Client: What is the target, and where does the binder sit?

Consultant: It is a Streptomyces protein with an allene oxide cyclase barrel-like domain. Our nanobody reaches its CDR3 loop into a largely hydrophobic pocket among the strands, while CDR1, CDR2 and framework residues meet the rim.

Client: Here are the sequences, each numbered sequentially rather than by an antibody scheme.

Target: MTARAEQITYLSNGNPQTGVGKQYLYINTIQRNGQPFGKEMLECTQIGGTLTSPSPHSDQCRGTFLFPDGQVTWQNGTSSPTSAPPEDIDIAITGGTDRYAGATGYGHVNLTAPGESTQTLHLWLRPEVRGR

Starting nanobody: EVQLVESGGGVVQPGGSLRLSCAASGSSISIMLLAWYRQAPGKQRELVALIIPSGSIKSADSVKGRFTISRVNAKDTVYLQMNSLRPEDTALYYCYMDMPVGLSKVDYWGQGTLVTVSS

Co-folded model of the target and the binder:
């Protein structure tokens, strides 16, 4: 899947000396095989770091994929010793709704351009109950 | 790669004005938090003003009413208009930009432009 930022909102700019408490929100559009497949809503908070050059930082995020057939939720934490994002960005699947109810698993996020990423989900779903 | 180039610093008399510019190359600034920081000799770096994508602005109390941050996204440039300058505004002024990238951030600092306010 590819994700493209449709909207980014800052709720807090955090501590001016460290960046800690900086809070930002995304709405991403999701495409799968080049076709629209839903949205992703997420919130991130900088929980550690300092504003130096480079600026080490740690962030905690949570998000929800809004797919046509249900929702999938995730969370993660990242840490970077530089001004750049970490090389490996993994997310933990925390659940879902409808088709994705009781989902577990993980995902990988690969940053491809400003405001764009590829996101690969590895989901373990409950066996579908027929007639539901 | 994103690079920030500041300009507009110099020597000015008290009560004078300067306009600082910071041009970004290699990325659009439309989704970025843009800020000016300053650091006087022997002091901690402090926020002067910031502007976020919504257009919301915050400024340090010491510069409110005198300094105005603005941006022109089509030029990928952020500005600091400094009016009614005082000797205590003498500092190295840094451009700062950050943006969310996936589930983290990236930030960029300029090398700084010196502003000296002296009679």
């Amino acid at each position: 899947m590819t994700a493209r930022a449709e909207q980014i909102t800052y709720l807090s700019n955090g501590n001016p000396q460290t960046g800690v408490g900086k809070q930002y929100l995304y709405i991403n559009t999701i495409q799968r095989n080049g076709q629209p497949f839903g949205k992703e809503m997420l919130e991130c908070t900088q929980i550690g770091g300092t504003l130096t050059s480079p600026s080490p930082h740690s962030d905690q995020c949570r998000g929800t994929f809004l797919f046509p057939d249900g929702q999938v939720t995730w969370q993660n934490g990242t840490s970077s010793p530089t001004s750049a994002p970490p090389e490996d960005i993994d997310i933990a699947i925390t659940g879902g709704t409808d088709r994705y109810a009781g989902a577990t698993g993980y995902g990988h996020v690969n940053l491809t351009a400003p405001g764009e990423s590829t996101q690969t989900l590895h989901l373990w779903l409950r066996p579908e109950v027929r007639g539901r | 790669e994103v690079q920030l180039v500041e300009s507009g610093g110099g020597v000015v008399q008290p009560g004078g004005s300067l306009r600082l510019s910071c041009a970004a190359s290699g990325s659009s600034i439309s989704i970025m938090l843009l800020a000016w920081y300053r650091q006087a000799p022997g002091k901690q770096r402090e926020l002067v003003a910031l502007i976020i994508p919504s257009g919301s602005i915050k400024s340090a109390d010491s510069v409110k009413g005198r300094f105005t941050i603005s941006r022109v996204n089509a030029k990928d440039t952020v500005y600091l208009q400094m009016n009614s300058l005082r000797p205590e505004d003498t500092a190295l002024y840094y451009c700062y930009m950050d943006m969310p990238v996936g589930l983290s951030k990236v930030d960029y600092w300029g090398q700084g432009t010196l502003v000296t306010v002296s009679s």

Consultant: All structures and binding outcomes here are predictions, with no measurements behind them.

Client: What about methionine in place of Ile31 and tyrosine in place of Asp98 in the nanobody?

Consultant: The pair is predicted to be severely damaging. No reliable pose emerges. Ile31 rests on target Ile8, while Asp98 hydrogen-bonds to target Tyr10 and pairs with Lys22's charge; either substitution could be responsible.

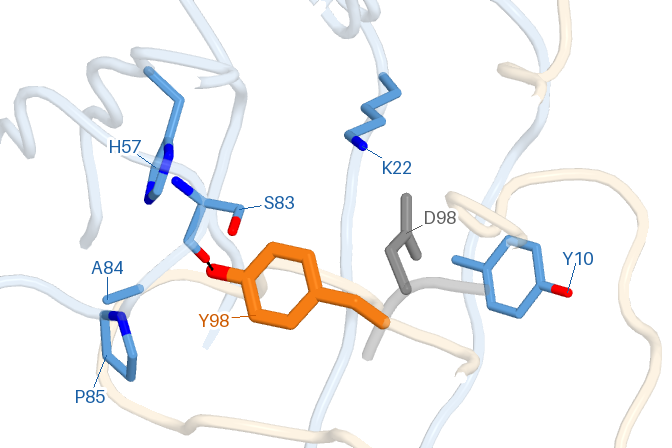
Tyrosine in place of Asp98 near target Tyr10 and Lys22, with the old side chain gray, the new orange and target residues blue. The close-ups each come from a single predicted structure, whose polar contacts are dashed; a bond that most other predictions lack is treated as absent in the text.

Client: Asparagine in place of Asp98, with threonine in place of Ser104?

Consultant: Also predicted to be very damaging, with the placement uncertain. Asparagine cannot form the salt bridge, and threonine adds a branch where serine bonds to target His57, but their effects are inseparable.

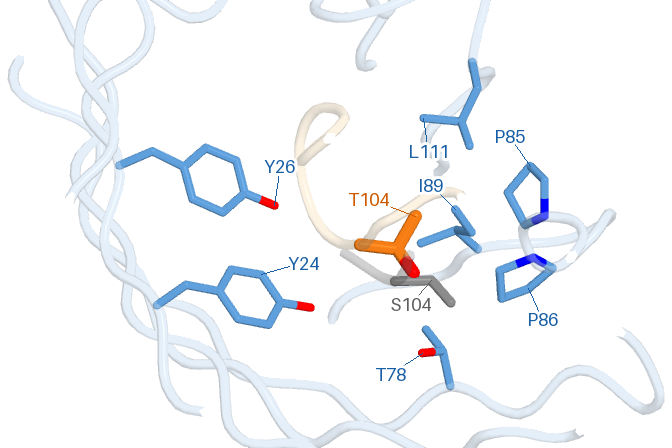
Threonine in place of Ser104, with target Tyr24, Tyr26 and Pro85.

Client: Glutamate in place of Asp98 and tyrosine in place of Leu103?

Consultant: These are predicted to be tolerated, without gain. Glutamate keeps the salt bridge but loses the bond to target Tyr10. Tyrosine, like leucine, lies against target Trp74, Ile89 and Val109, adding hydrogen bonds to Glu40 and Gln119. The starting design remains the current lead.

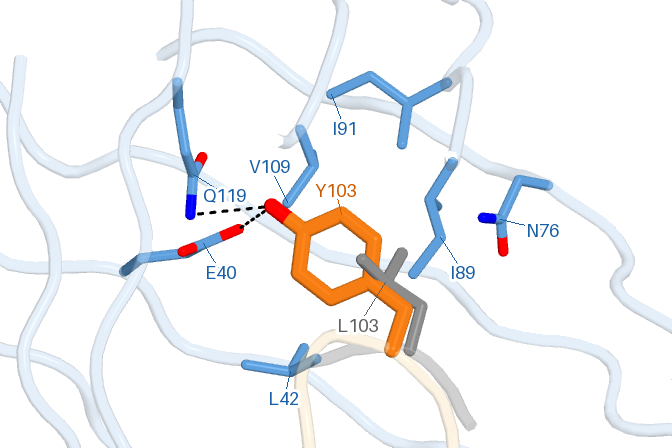
Tyrosine in place of Leu103, with target Glu40, Ile89 and Gln119.

Client: Serine in place of Leu50, leucine in place of Lys105 and threonine in place of Val106?

Consultant: This variant is predicted to be advantageous and becomes the current lead. Leu105 nestles against target Tyr10, Tyr24 and Lys22, where lysine faced a like charge, so relieved repulsion plausibly helps. Ser50 and Thr106 trade packing for hydrogen bonds, to target Asn13 and the Ser83 backbone respectively, and may share the credit.

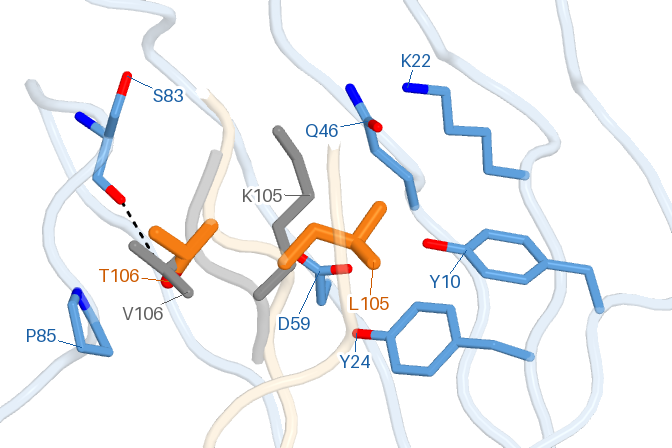
Leucine in place of Lys105 and threonine in place of Val106, with target Lys22, Tyr24 and Ser83.

Client: Threonine in place of Ile52, leucine in place of Gly102 and lysine in place of Leu105?

Consultant: Together they are predicted to be damaging. Thr52 loses isoleucine's contact with target Tyr10, and Lys105 again crowds the positive charge of target Lys22. Leu102 gains packing on target Tyr26 and Leu42, apparently without compensating.

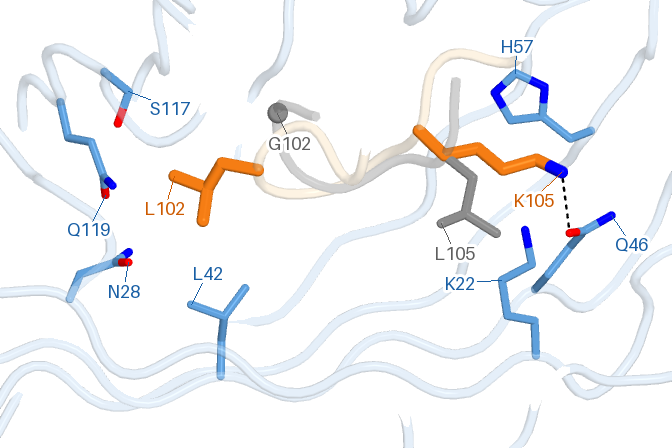
Lysine in place of Leu105 and leucine in place of Gly102, with target Lys22 and Leu42.

Client: Valine in place of Leu33 and glycine in place of Ser104?

Consultant: That is predicted to be heavily damaging, leaving no dependable pose. Leu33 covers target Tyr10 and Asn13, and Ser104 bonds to target Tyr24 and His57. Both side chains shrink, and either could matter.

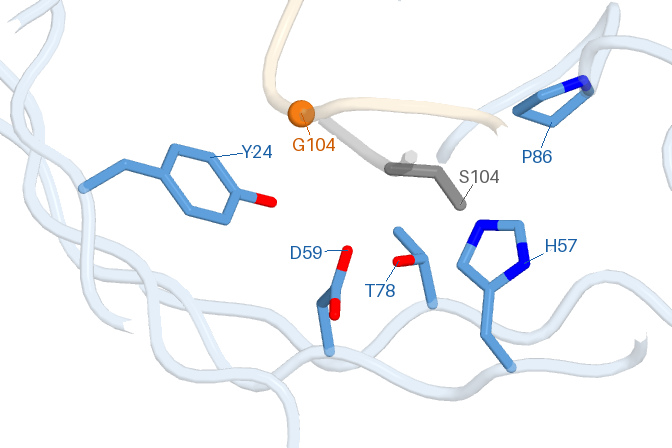
Glycine in place of Ser104, with target Tyr24 and His57.

Client: Tyrosine in place of Ile31, arginine in place of Pro100 and glycine in place of Leu105?

Consultant: The combination is predicted to be severely damaging. The binder finds no convincing position. Ile31 only grazes the target, but Pro100 and Leu105 both press against target Tyr10 and Tyr24, so disturbing that aromatic patch is a plausible cause.

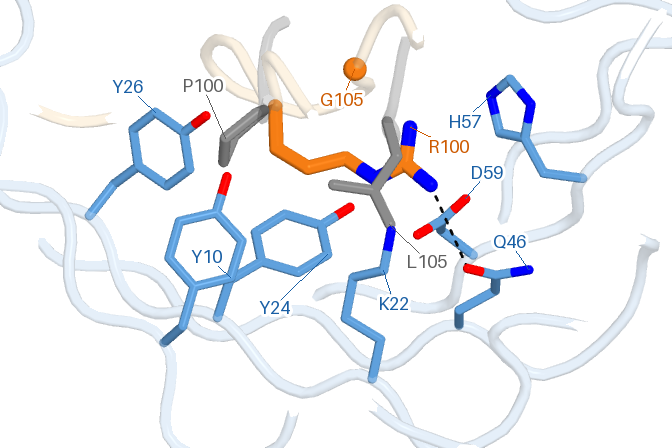
Arginine in place of Pro100 and glycine in place of Leu105, with target Tyr10, Tyr24 and Tyr26.

Client: Glutamate in place of Gly102 and asparagine in place of Ser104?

Consultant: This too is predicted to be very damaging. Asn104 keeps serine's hydrogen bonds and adds one to target Thr78. Where glycine makes little contact, Glu102 bonds to target Asn28 and Gln119 but approaches Glu40. Burying like charges together may outweigh the new bonds.

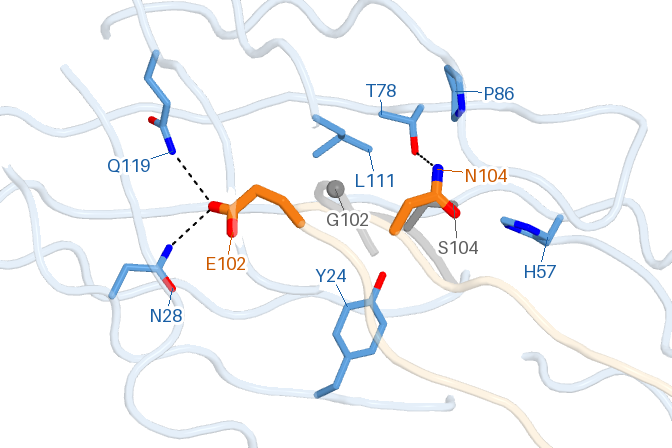
Asparagine in place of Ser104 and glutamate in place of Gly102, with target Asn28, Thr78 and Gln119.

Client: Asparagine in place of Asp98, and phenylalanine in place of both Val101 and Leu105?

Consultant: They are predicted to be tolerated, leaving the current lead unchanged. Phe101 extends valine's packing from target Pro85 to Leu111 and Pro114, while Phe105 stays against target Lys22 and Tyr24. Asn98 still bonds to target Tyr10 but forfeits the salt bridge, which seems dispensable in this company.

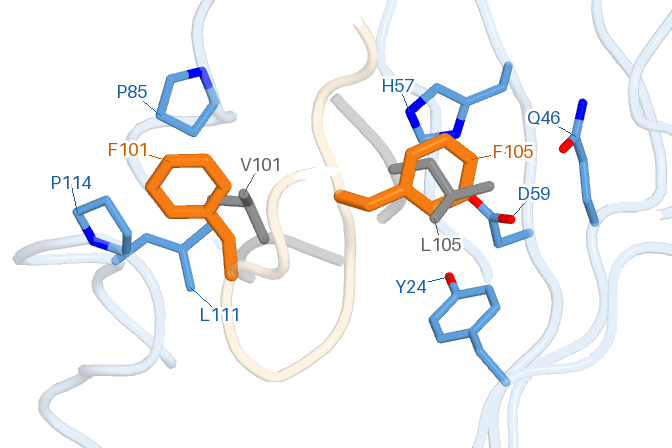
Phenylalanine in place of Leu105 and Val101, with target Tyr24, Pro85 and Leu111.

Client: Valine in place of Pro53 and proline in place of Tyr96?

Consultant: The pair is predicted to be badly damaging. The binder shifts, and position 53 leaves target Tyr10 for Leu11 and Ser12. Pro96 loses tyrosine's bond to target Lys22 and its packing on Leu51; proline may also distort the strand entering CDR3.

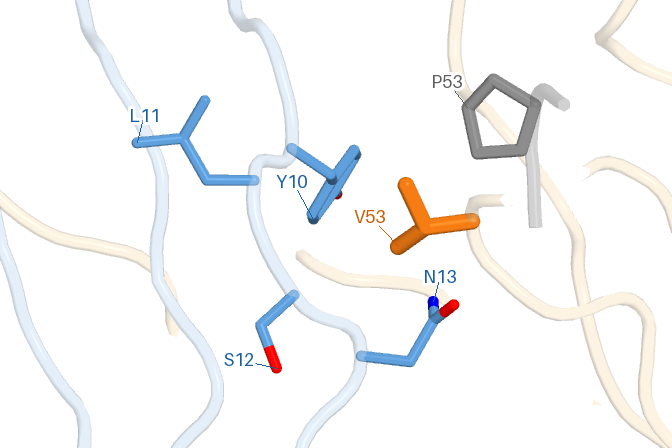
Valine in place of Pro53, with the old binder overlaid on the new pose beside target Tyr10, Leu11 and Ser12.

Client: And just leucine in place of Gly102 with lysine in place of Leu105?

Consultant: These are predicted to be damaging even with Ile52 intact. Leu102 again reaches target Tyr26 and Leu42, while Lys105 exchanges leucine's tyrosine contacts for a like charge near target Lys22. Repulsion is a reasonable suspect, though bulk at 102 may contribute.

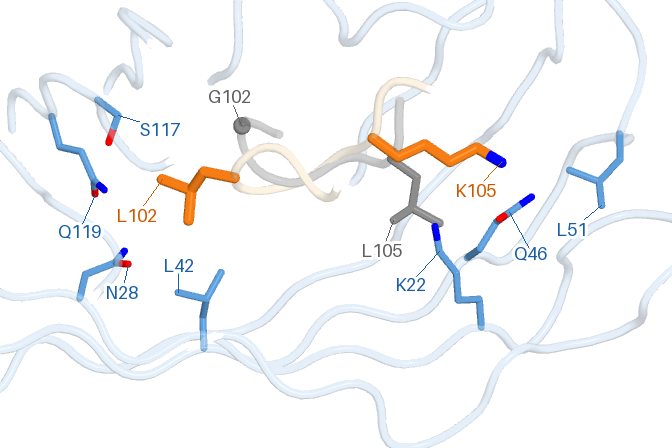
Lysine in place of Leu105 and leucine in place of Gly102, with target Lys22, Leu42 and Gln46.

Client: Tyrosine in place of Ile52 and leucine in place of Lys58?

Consultant: This variant is predicted to be advantageous, making it the current lead. Tyr52 keeps isoleucine's contact with target Tyr10 and adds packing and a hydrogen bond at Asn13, although Ser50's bond there disappears. Position 58 only brushes the target either way, so tyrosine seems the likelier contributor.

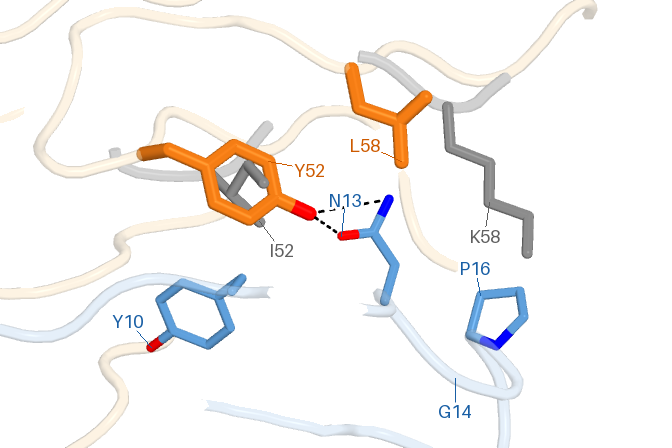
Tyrosine in place of Ile52 and leucine in place of Lys58, with target Tyr10 and Asn13.

Client: Valine in place of Leu103, glycine in place of Ser104 and isoleucine in place of Leu105?

Consultant: The set is predicted to be advantageous and carries forward as the current lead. Val103 retains target Trp74 and Val109 and adds Ile89. Ile105 keeps its backbone bonds to target Tyr24 and His57 but touches less surface. Ser104 makes little contact by now, so glycine costs little and might let the loop settle. The contacts alone hardly explain the gain.

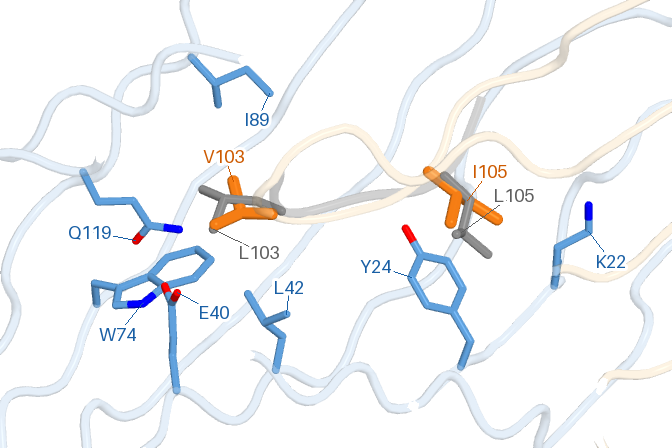
Valine in place of Leu103 and isoleucine in place of Leu105, with target Tyr24, Trp74 and Ile89.

Client: Serine in place of Leu58, lysine in place of Ile105 and leucine in place of Thr106?

Consultant: That is predicted to be severely damaging, with no trustworthy pose. Leu58 and Thr106 are peripheral, whereas Ile105 lies against target Tyr24 and Tyr26. Lysine near target Lys22 is again suspect, though not isolated.

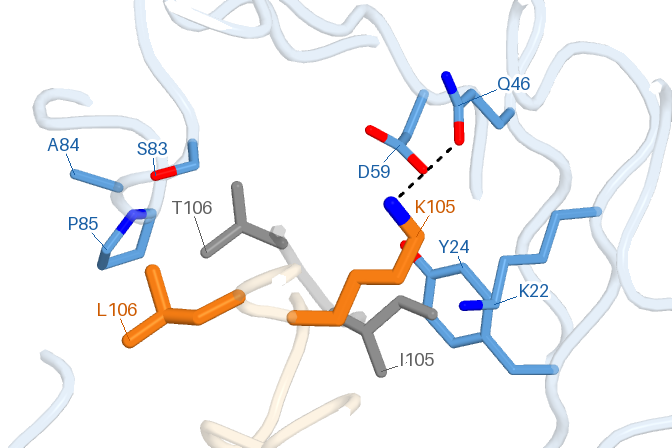
Lysine in place of Ile105 and leucine in place of Thr106, with target Lys22, Tyr24 and Pro85.

Client: Threonine in place of Tyr52, arginine in place of Met99 and leucine in place of Val103?

Consultant: These are predicted to be very damaging, and the placement becomes uncertain. Earlier leads accommodate Leu103 in the pocket. Suspicion therefore falls on losing Tyr52's hold on target Tyr10 and Asn13, or introducing charge where Met99 meets target Pro85 and Pro114.

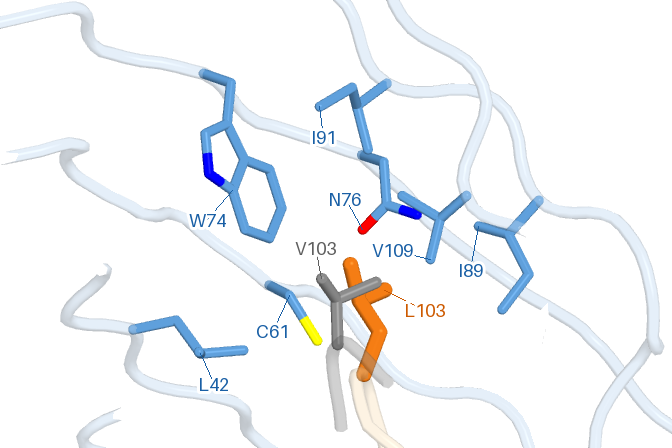
Leucine in place of Val103, with target Trp74, Ile89 and Val109.

Client: Which design is best overall?

Consultant: The current lead, carrying Ser50, Tyr52, Leu58, Val103, Gly104, Ile105 and Thr106. It is predicted to bind far better than the start, with a confidently modelled interface.

Final nanobody: EVQLVESGGGVVQPGGSLRLSCAASGSSISIMLLAWYRQAPGKQRELVASIYPSGSILSADSVKGRFTISRVNAKDTVYLQMNSLRPEDTALYYCYMDMPVGVGITDYWGQGTLVTVSS

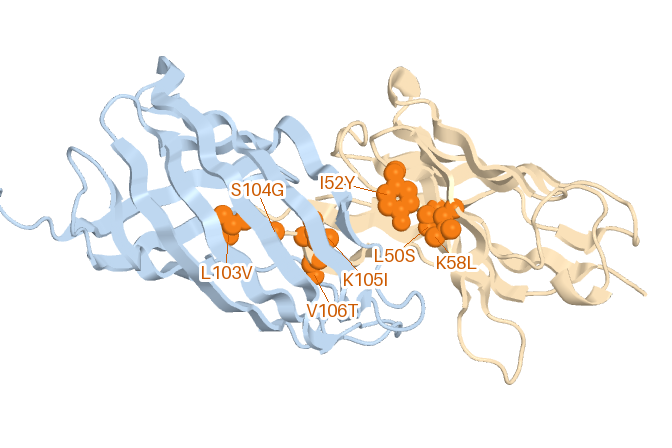
The final complex, with the target pale blue, the binder pale orange and side chains differing from the start as orange spheres.

Client: So what does this target want?

Consultant: The predictions favor a hydrophobic CDR3: proline at 100 against target Ile8 and Tyr26, a nonpolar residue at 101 beside target Leu111, valine at 103 against target Trp74, and isoleucine or leucine at 105 against target Tyr24. Glycine suits 102 and, in the final loop, 104. Aspartate at 98 complements target Lys22, though alternatives are tolerated in some combinations. At the rim, Leu33, Tyr52 and Pro53 cover target Tyr10, with Tyr52 also bonding to Asn13.

They disfavor lysine at 105, bulk or negative charge at 102, proline at 96, and stripping the packing around target Tyr10. Because substitutions come in groups, these preferences remain inferences.